# Nanobody mutations at a helix-and-loop surface of ribonuclease VapC

The surface that this nanobody covers on ribonuclease VapC, from Cyanobacteriota, is formed by helices and their adjoining loops. It presents aromatic rings and a proline for nonpolar packing, together with polar side chains, charged groups and exposed backbone that can take part in hydrogen bonds.

The target sequence is: MYLLDTNVCIALMKGDRRAALQFNRVFPQCYTTSIVVAELYKGVFGSQQIQRNLQALEELTTYLTVESFDLTAAEEFGRIQAELKQLGRPTGEIDALIAAVARSRSAILVTNNTRHFENIAHLQLEDWLKL

The starting binder, a VHH of 124 residues, is: DVQLVESGGGLVQPGGSLRLSCAASGFTLGIFANSWFRQAPGKEREFIGAIGRGSGPTYYAVSEKGRFTISRDNSKNTLYLQMNSLRPEDTAVYYCAAVGRPPYSSGPGPDMYWGQGTLVTVSS

Structure prediction before any mutation:
């Protein structure tokens, strides 16, 4: 199972060919989380093209399952933040929430910001936008 | 019991057309996205395209060139693949796939369900 982060979802919405090729490779194993969709809505309602961007987001959510941030992910978030504090390597709270969903589900986190997640143990990463 | 059953495969001449069906039982196709794949002999399974949930926009693989059309009849709980201008290279086993949830939410996320496949042979 592949959990798509915010930037990968944006790349798909914009028609980025690299993201599209990888999405074709592993579709229907792709999903995202309500945390990512919240960030996407924040971008939509902060944009100058609200109606256009809302339509693009609505279309994307017809193809991706959106998984809730549940109690299992909430516990995993606490563990991740404690681990990172002990390492002295903090990660932004939104990134840690997304990582918690991925790790609680043993999913591959798909992101082009792999440096944001590299200090989180037992989290598999893929970068669909490199090169 | 959750099942996907493909039908409509067979032998067809180059330039011909064929319509594949995928009938679902035990769950509703239109709640999630549905897709078509194919696997030619000796090759990996290849994504053809998908139809989104609900009223369902369609999305086709980057390599797809507009000869195939995906549709869904939600009242019949059936997914379709219309294939036109068939070529010998289109010879493959064609699979439908659907995302679904188990009747109870004990798993990590939605599961994939596959049909058994239907063989399409395009003779040169």
């Amino acid at each position: 199972m592949y959990l798509l982060d915010t930037n990968v979802c944006i790349a798909l919405m914009k028609g980025d060919r690299r993201a599209a090729l990888q999405f074709n490779r592993v579709f229907p194993q792709c999903y995202t989380t309500s945390i990512v969709v919240a960030e996407l809505y924040k971008g939509v309602f902060g944009s100058q093209q609200i109606q256009r961007n809302l339509q693009a987001l609505e279309e994307l959510t017809t193809y991706l399952t959106v998984e809730s941030f549940d109690l299992t992910a909430a516990e995993e978030f606490g563990r991740i933040q404690a681990e990172l504090k002990q390492l002295g390597r903090p990660t932004g709270e939104i990134d840690a929430l997304i990582a918690a969903v991925a790790r609680s589900r043993s999913a591959i986190l798909v992101t082009n910001n792999t440096r944001h997640f590299e200090n989180i143990a037992h989290l598999q990463l893929e970068d669909w936008l490199k090169l | 019991d959750v099942q996907l059953v493909e039908s409509g495969g067979g032998l067809v001449q180059p330039g011909g057309s064929l319509r594949l069906s995928c009938a679902a039982s035990g769950f509703t196709l239109g709640i999630f996205a549905n897709s078509w794949f194919r696997q030619a002999p000796g090759k990996e399974r290849e994504f053809i395209g998908a139809i989104g949930r609900g009223s369902g926009p369609t999305y086709y693989a980057v390599s797809e060139k507009g000869r195939f059309t995906i549709s869904r009849d939600n009242s019949k709980n059936t997914l379709y693949l219309q294939m036109n201008s068939l070529r010998p290279e289109d010879t493959a086993v064609y699979y439908c796939a659907a995302v679904g949830r188990p009747p109870y939410s004990s798993g990590p996320g939605p599961d994939m369900y596959w049909g058994q496949g239907t063989l399409v042979t395009v003779s040169s």

Residues are numbered sequentially along each chain, without an antibody numbering scheme. All structures and effects on binding described here come from computational prediction, not from laboratory measurement.

In the starting complex, the binder uses its three complementarity-determining loops (CDR1 to CDR3) and part of its framework. Binder Ser35, Phe47 and Ala50 meet target Phe27, while binder Phe37 and Met112 rest on target Pro28. CDR2 runs along target Thr61 to Tyr63, and CDR3 reaches target Thr65, Glu67 and Arg105. Each variant adds one mutation to the template, the best design up to that point, and is compared with it.

## G52S

With G52S in place, the target is predicted to be engaged far worse than by the template. Binder Gly52, in CDR2, only grazes target Thr62 and Tyr63, and the serine variant has no reliable bound pose. Glycine fits tight spaces and adopts backbone angles that other residues resist, so either property may be needed here.

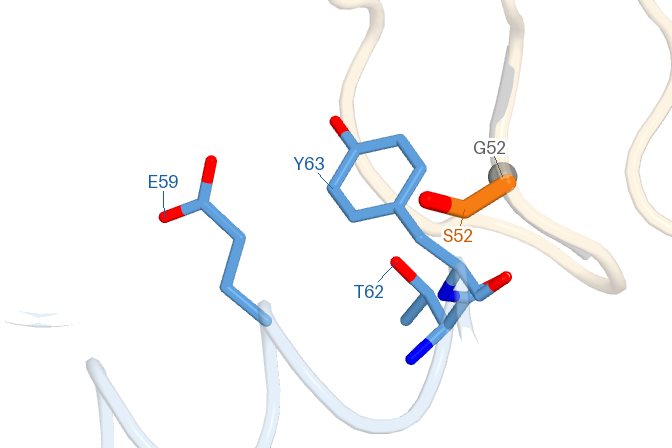
G52S is laid onto the template's pose near target Glu59, Thr62 and Tyr63, with the old side chain in gray, the new one in orange and target residues in blue. The close-ups each come from a single predicted structure, whose polar contacts are dashed; the text counts only contacts that most of the models share.

## G52F

The G52F variant is expected to bind far less strongly. A rigid aromatic ring replaces the glycine beside target Thr62 and Tyr63, and the binder can no longer be placed with confidence. The glycine's light contact probably does not signal a cavity waiting to be filled.

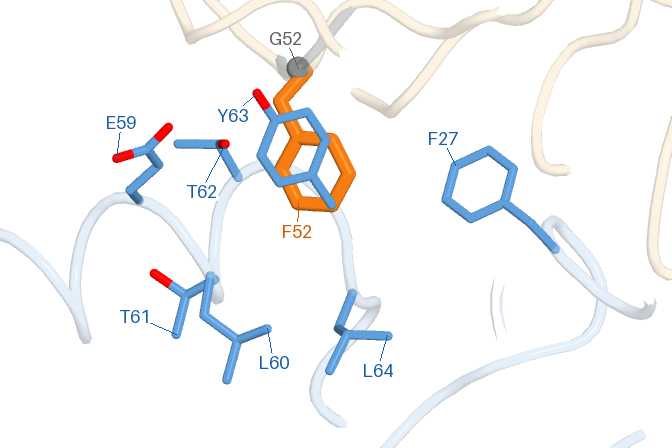
G52F is superposed on the template's pose, with target Phe27 and Glu59 to Leu64.

## R53Q

Owing to R53Q, the modelled complex weakens greatly. In CDR2, Arg53 lies against target Thr62, pairs with it through a backbone hydrogen bond, and also hydrogen-bonds to the backbone of target Thr61. Glutamine yields no dependable pose. It is shorter and neutral, which suggests that reach, positive charge or both matter at this position.

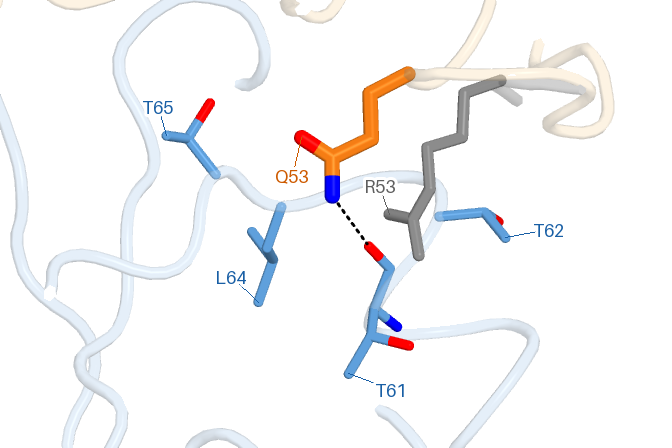
R53Q is shown with target Thr61, Thr62, Leu64 and Thr65.

## G52M

Relative to the template, G52M is predicted to bind far worse. Methionine is unbranched and can often bend around obstacles, yet substituting it for the glycine next to target Thr62 and Tyr63 leaves the binding geometry uncertain. Side-chain flexibility does not seem to compensate for the loss of glycine.

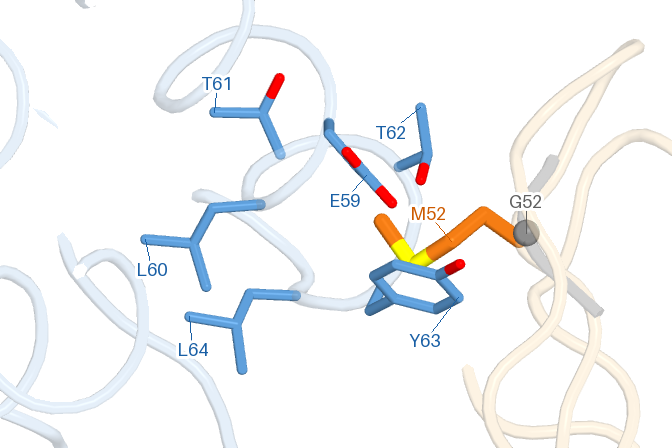
G52M is overlaid on the template's pose beside target Glu59 to Leu64.

## G52H

The computed affinity conferred by G52H trails that of the template by a wide margin. Histidine could in principle hydrogen-bond to target Thr62 or stack on target Tyr63, which the glycine merely brushes. No credible pose emerges, however, so a polar ring appears as unsuitable as a nonpolar one.

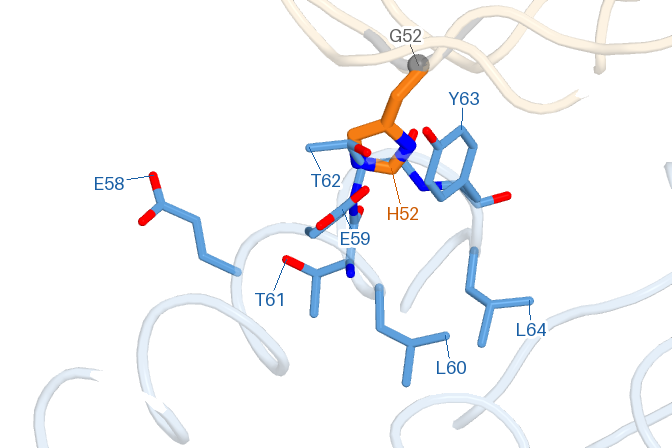
G52H is laid onto the template's pose alongside target Glu58 to Leu64.

## G52Y

Taken on its own, G52Y appears to disfavor predicted binding strongly. The glycine's faint contact with target Thr62 and Tyr63 again gives way to an unresolved pose. Since small, flexible and aromatic replacements all fare poorly, the likeliest requirement at binder position 52 is the absence of a side chain.

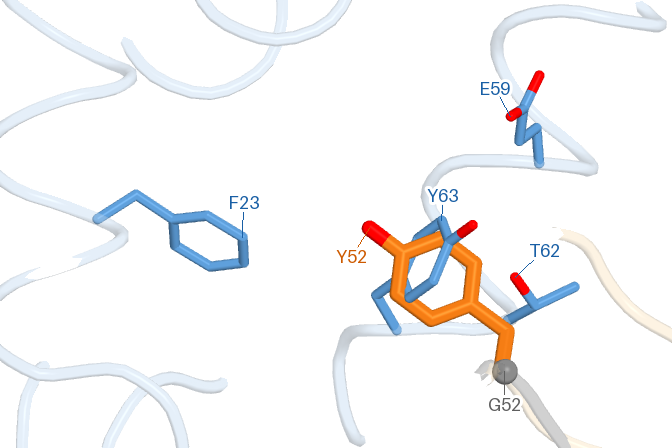
G52Y is superposed on the template's pose near target Phe23, Glu59, Thr62 and Tyr63.

## Y59G

With Y59G in place, the target is expected to be held far less well than by the template. Binder Tyr59, in CDR2, hydrogen-bonds to target Asn24 and lies against target Tyr63. Glycine removes the ring and its hydroxyl, and no trustworthy pose remains. The tyrosine plausibly serves as a bridge between these helical parts of the site.

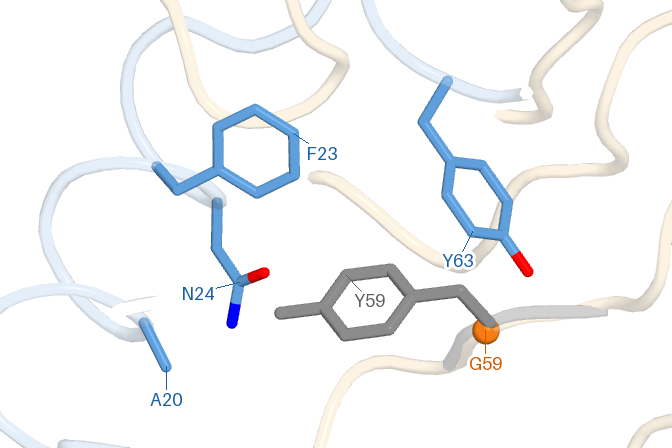
Y59G is overlaid on the template's pose with target Ala20, Phe23, Asn24 and Tyr63.

## S35Y

The S35Y variant is predicted to bind less strongly. Binder Ser35, in CDR1, sits against target Phe27, whereas the tyrosine variant cannot be positioned reliably. With binder Phe47 and Ala50 already around that ring, another bulky side chain probably causes crowding. The starting design remains the template.

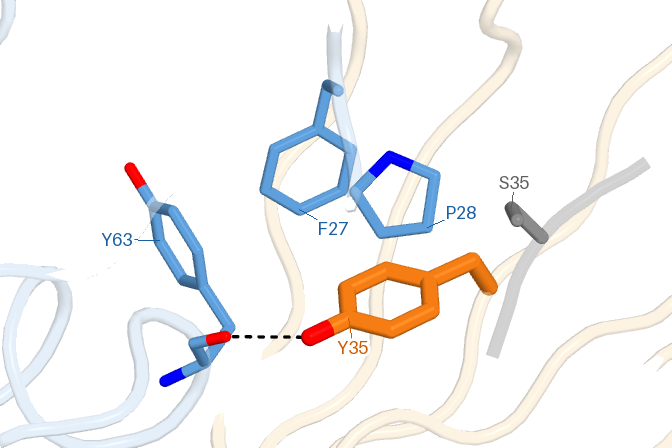
S35Y is shown with target Phe27, Pro28 and Tyr63.

## M112V

Owing to M112V, the modelled complex strengthens greatly. This CDR3 position rests on target Pro28 both before and after the mutation. Elsewhere, binder Trp114 now reaches the same proline, binder Ala50 meets target Tyr63, and binder Pro57 meets target Glu59, although the backbone of binder Pro108 loses its hydrogen bond to target Arg105. The compact valine may preserve the nonpolar contact while letting the binder settle closer. M112V is carried forward.

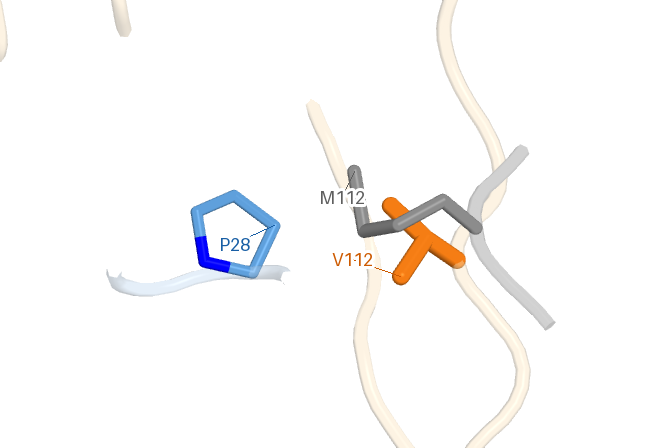
M112V is shown beside target Pro28.

## Y59G on the M112V template

Relative to the new template, Y59G is predicted to bind far worse. Here binder Tyr59 leans on target Asn24 and Tyr63 and retains its hydrogen bond to the asparagine. Without it, the pose is again uncertain, so the gain from Val112 does not appear to make the tyrosine dispensable.

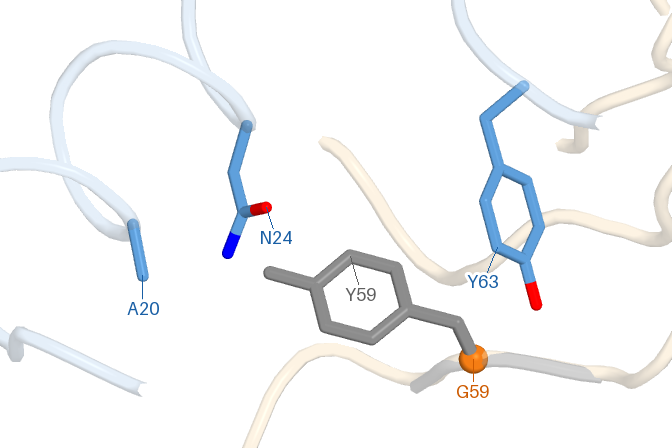
Y59G is laid onto the M112V template's pose near target Ala20, Asn24 and Tyr63.

## R53K

The predicted affinity conferred by R53K exceeds that of the template. Lysine keeps the packing and backbone pairing with target Thr62 but gives up the arginine side chain's hydrogen bonds to the backbone of target Thr61 and Thr62. Binder Ala33 also gains contact with target Phe27. Together with the glutamine result, this suggests that a long, positive side chain matters more than those particular bonds. R53K joins M112V in the template.

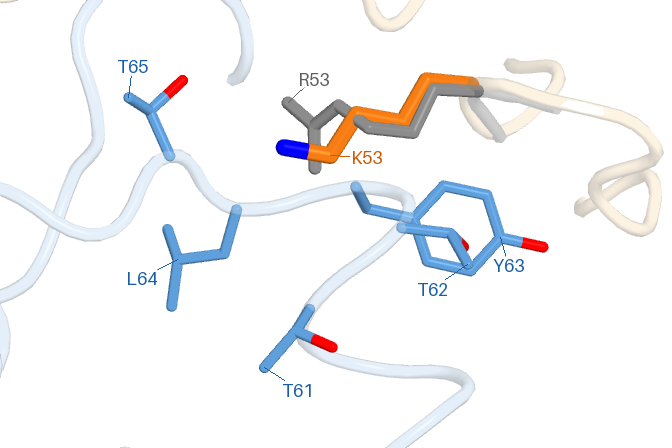
R53K is shown alongside target Thr61 to Thr65.

## P57V

Taken on its own, P57V appears to disfavor binding in the model. Binder Pro57, in CDR2, nestles against target Thr62 and Tyr63. Valine keeps the backbone hydrogen bond to Tyr63 but packs against target Glu59 instead. Binder Ala33 and Ala50 lose target Phe27, and binder Pro110 loses target Glu67. New CDR3 contacts with target Phe27, Glu67 and Arg105 do not compensate, perhaps because the proline ring holds CDR2 in a shape that suits this surface.

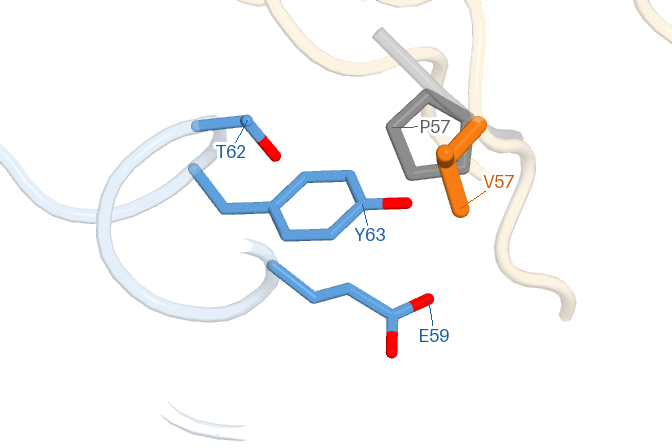
P57V is shown with target Glu59, Thr62 and Tyr63.

## P110Y

With P110Y in place, the target is predicted to be engaged about as well as by the template. Binder Pro110, in CDR3, touches target Met1, Tyr31, Thr65 and Glu67, of which tyrosine retains Thr65 and Glu67. Binder Arg101 loses its salt bridge to target Glu67, while binder Pro108 gains packing against target Arg105. The contacts do not readily explain why these losses cost so little. The template keeps Pro110.

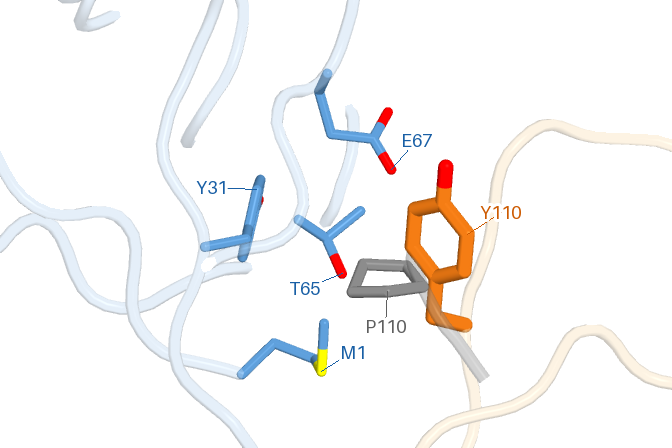
P110Y is shown with target Met1, Tyr31, Thr65 and Glu67.

## A33M

The A33M variant is expected to bind less strongly. In CDR1, methionine contacts target Phe27 and Tyr63 as alanine does, but the surrounding interface shifts. Binder Ser35, Tyr59 and Pro110 lose their packing against target Phe27, Asn24 and Glu67, respectively, while binder Phe37, Tyr59 and Val62 pick up target Phe27, Phe23 and Ala20. The longer side chain may wedge the binder into a less favorable position, and Ala33 is retained.

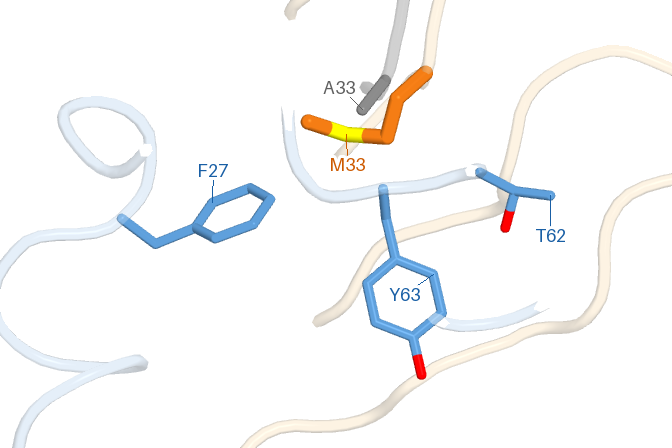
A33M is shown beside target Phe27, Thr62 and Tyr63.

## Y59E

Owing to Y59E, the computed complex weakens greatly. The tyrosine's contacts with target Asn24 and Tyr63 give way to a pose too uncertain to interpret. Glutamate can accept hydrogen bonds, but it lacks a ring for packing, and its negative charge may be unwelcome near the target's own Glu59.

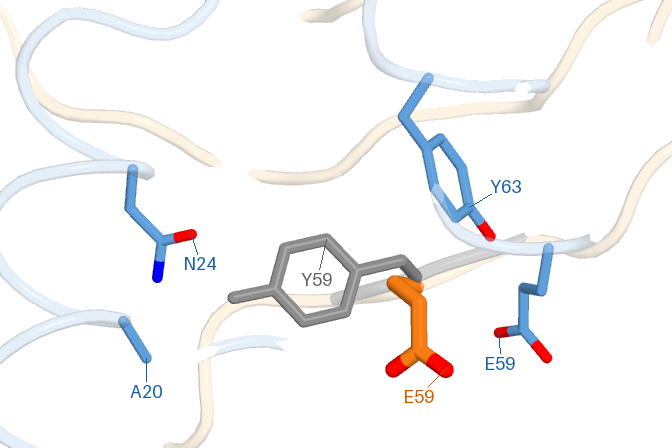
Y59E is superposed on the template's pose with target Ala20, Asn24, Glu59 and Tyr63.

## Y59H

Relative to the template, Y59H is predicted to bind worse. Histidine preserves the hydrogen bond to target Asn24 and the contact with target Tyr63, but no longer packs against the asparagine. The penalty is milder than with glycine or glutamate, consistent with a smaller polar ring doing part of the tyrosine's work. Tyr59 stays in the template.

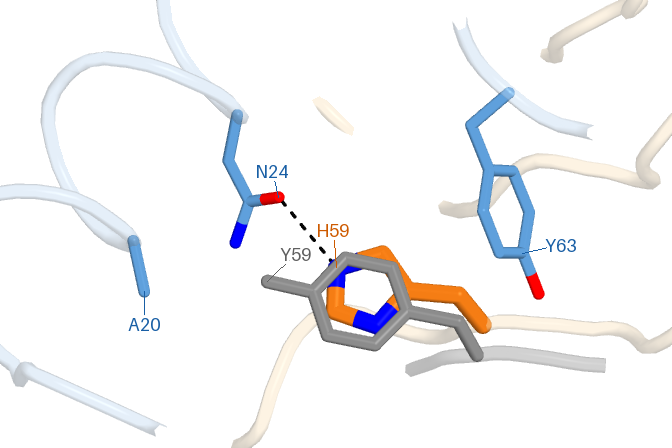
Y59H is shown with target Ala20, Asn24 and Tyr63.

## N34S

The computed affinity conferred by N34S exceeds that of the template. Asparagine and serine at this CDR1 position both make only marginal contact with target Phe27, so the contacts do not explain the gain. One possibility is an indirect effect on the placement of neighboring binder residues Ala33 and Ser35. N34S is carried forward.

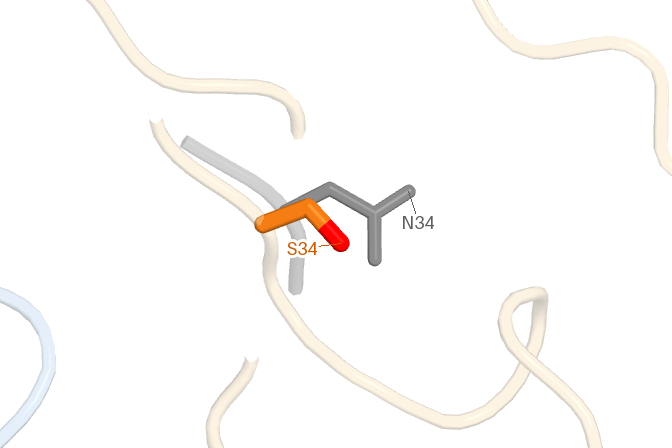
N34S is shown with no target residue close enough to be drawn.

## R101N

Taken on its own, R101N appears to disfavor predicted binding. Binder Arg101, in CDR3, lies against target Glu67 and forms a salt bridge with it, despite the like charge of nearby target Arg105. Asparagine instead touches target Thr65 and hydrogen-bonds to target Glu67 and the backbone of target Val66. Binder Gly109 gains a backbone hydrogen bond to target Glu67, but that from binder Pro108 to target Arg105, present again in this template, is lost. The arginine's reach and charge pairing seem to outweigh the repulsion, and Arg101 is retained.

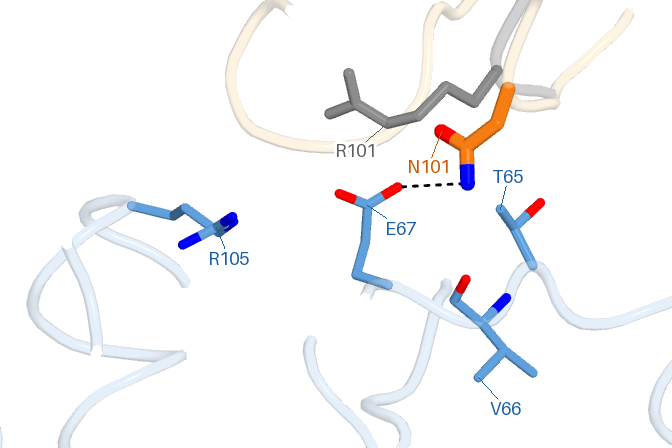
R101N is shown with target Thr65, Val66, Glu67 and Arg105.

## N34S+R53K+M112V

The best design in the series is N34S+R53K+M112V, which has a confidently modelled interface and is predicted to bind far better than the starting nanobody.

Its sequence is: DVQLVESGGGLVQPGGSLRLSCAASGFTLGIFASSWFRQAPGKEREFIGAIGKGSGPTYYAVSEKGRFTISRDNSKNTLYLQMNSLRPEDTAVYYCAAVGRPPYSSGPGPDVYWGQGTLVTVSS

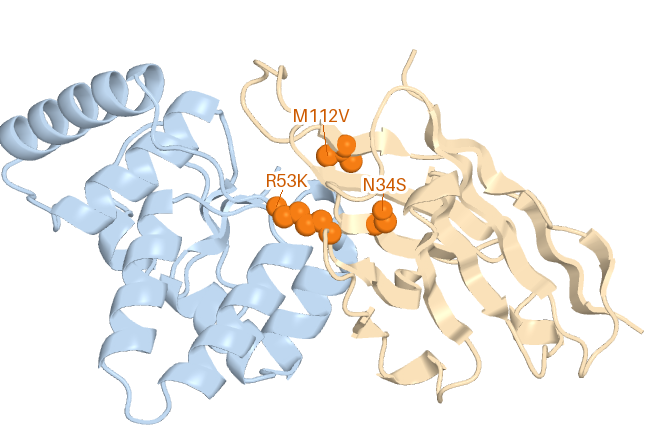
The whole complex is shown with the target in pale blue, the binder in pale orange and the N34S+R53K+M112V side chains as orange spheres.

## What this surface asks of a binder

The predictions favor compact binder side chains against the target's rings: Ala33, Ser35 and Ala50 around target Phe27, and Val112 on target Pro28. Framework residues Phe37, Phe47 and Trp114 complete this packing, although neither they nor Ala50 are varied here. Serine is preferred to asparagine at binder position 34, for reasons that remain unclear.

Along target Thr62 and Tyr63, the favored CDR2 has glycine at 52, a long positive residue at 53 (lysine ahead of arginine), proline at 57, and a tyrosine at 59 that also reaches target Asn24. In CDR3, arginine is favored over asparagine at 101, opposite target Glu67, while position 110 accepts either proline or tyrosine.

The largest predicted penalties come from adding a side chain at binder position 52, placing glutamine at 53, or removing the ring at 59. Added bulk at 33 or 35 and methionine at 112 are also disfavored. Overall, the models suggest that this surface rewards a close fit more than larger side chains.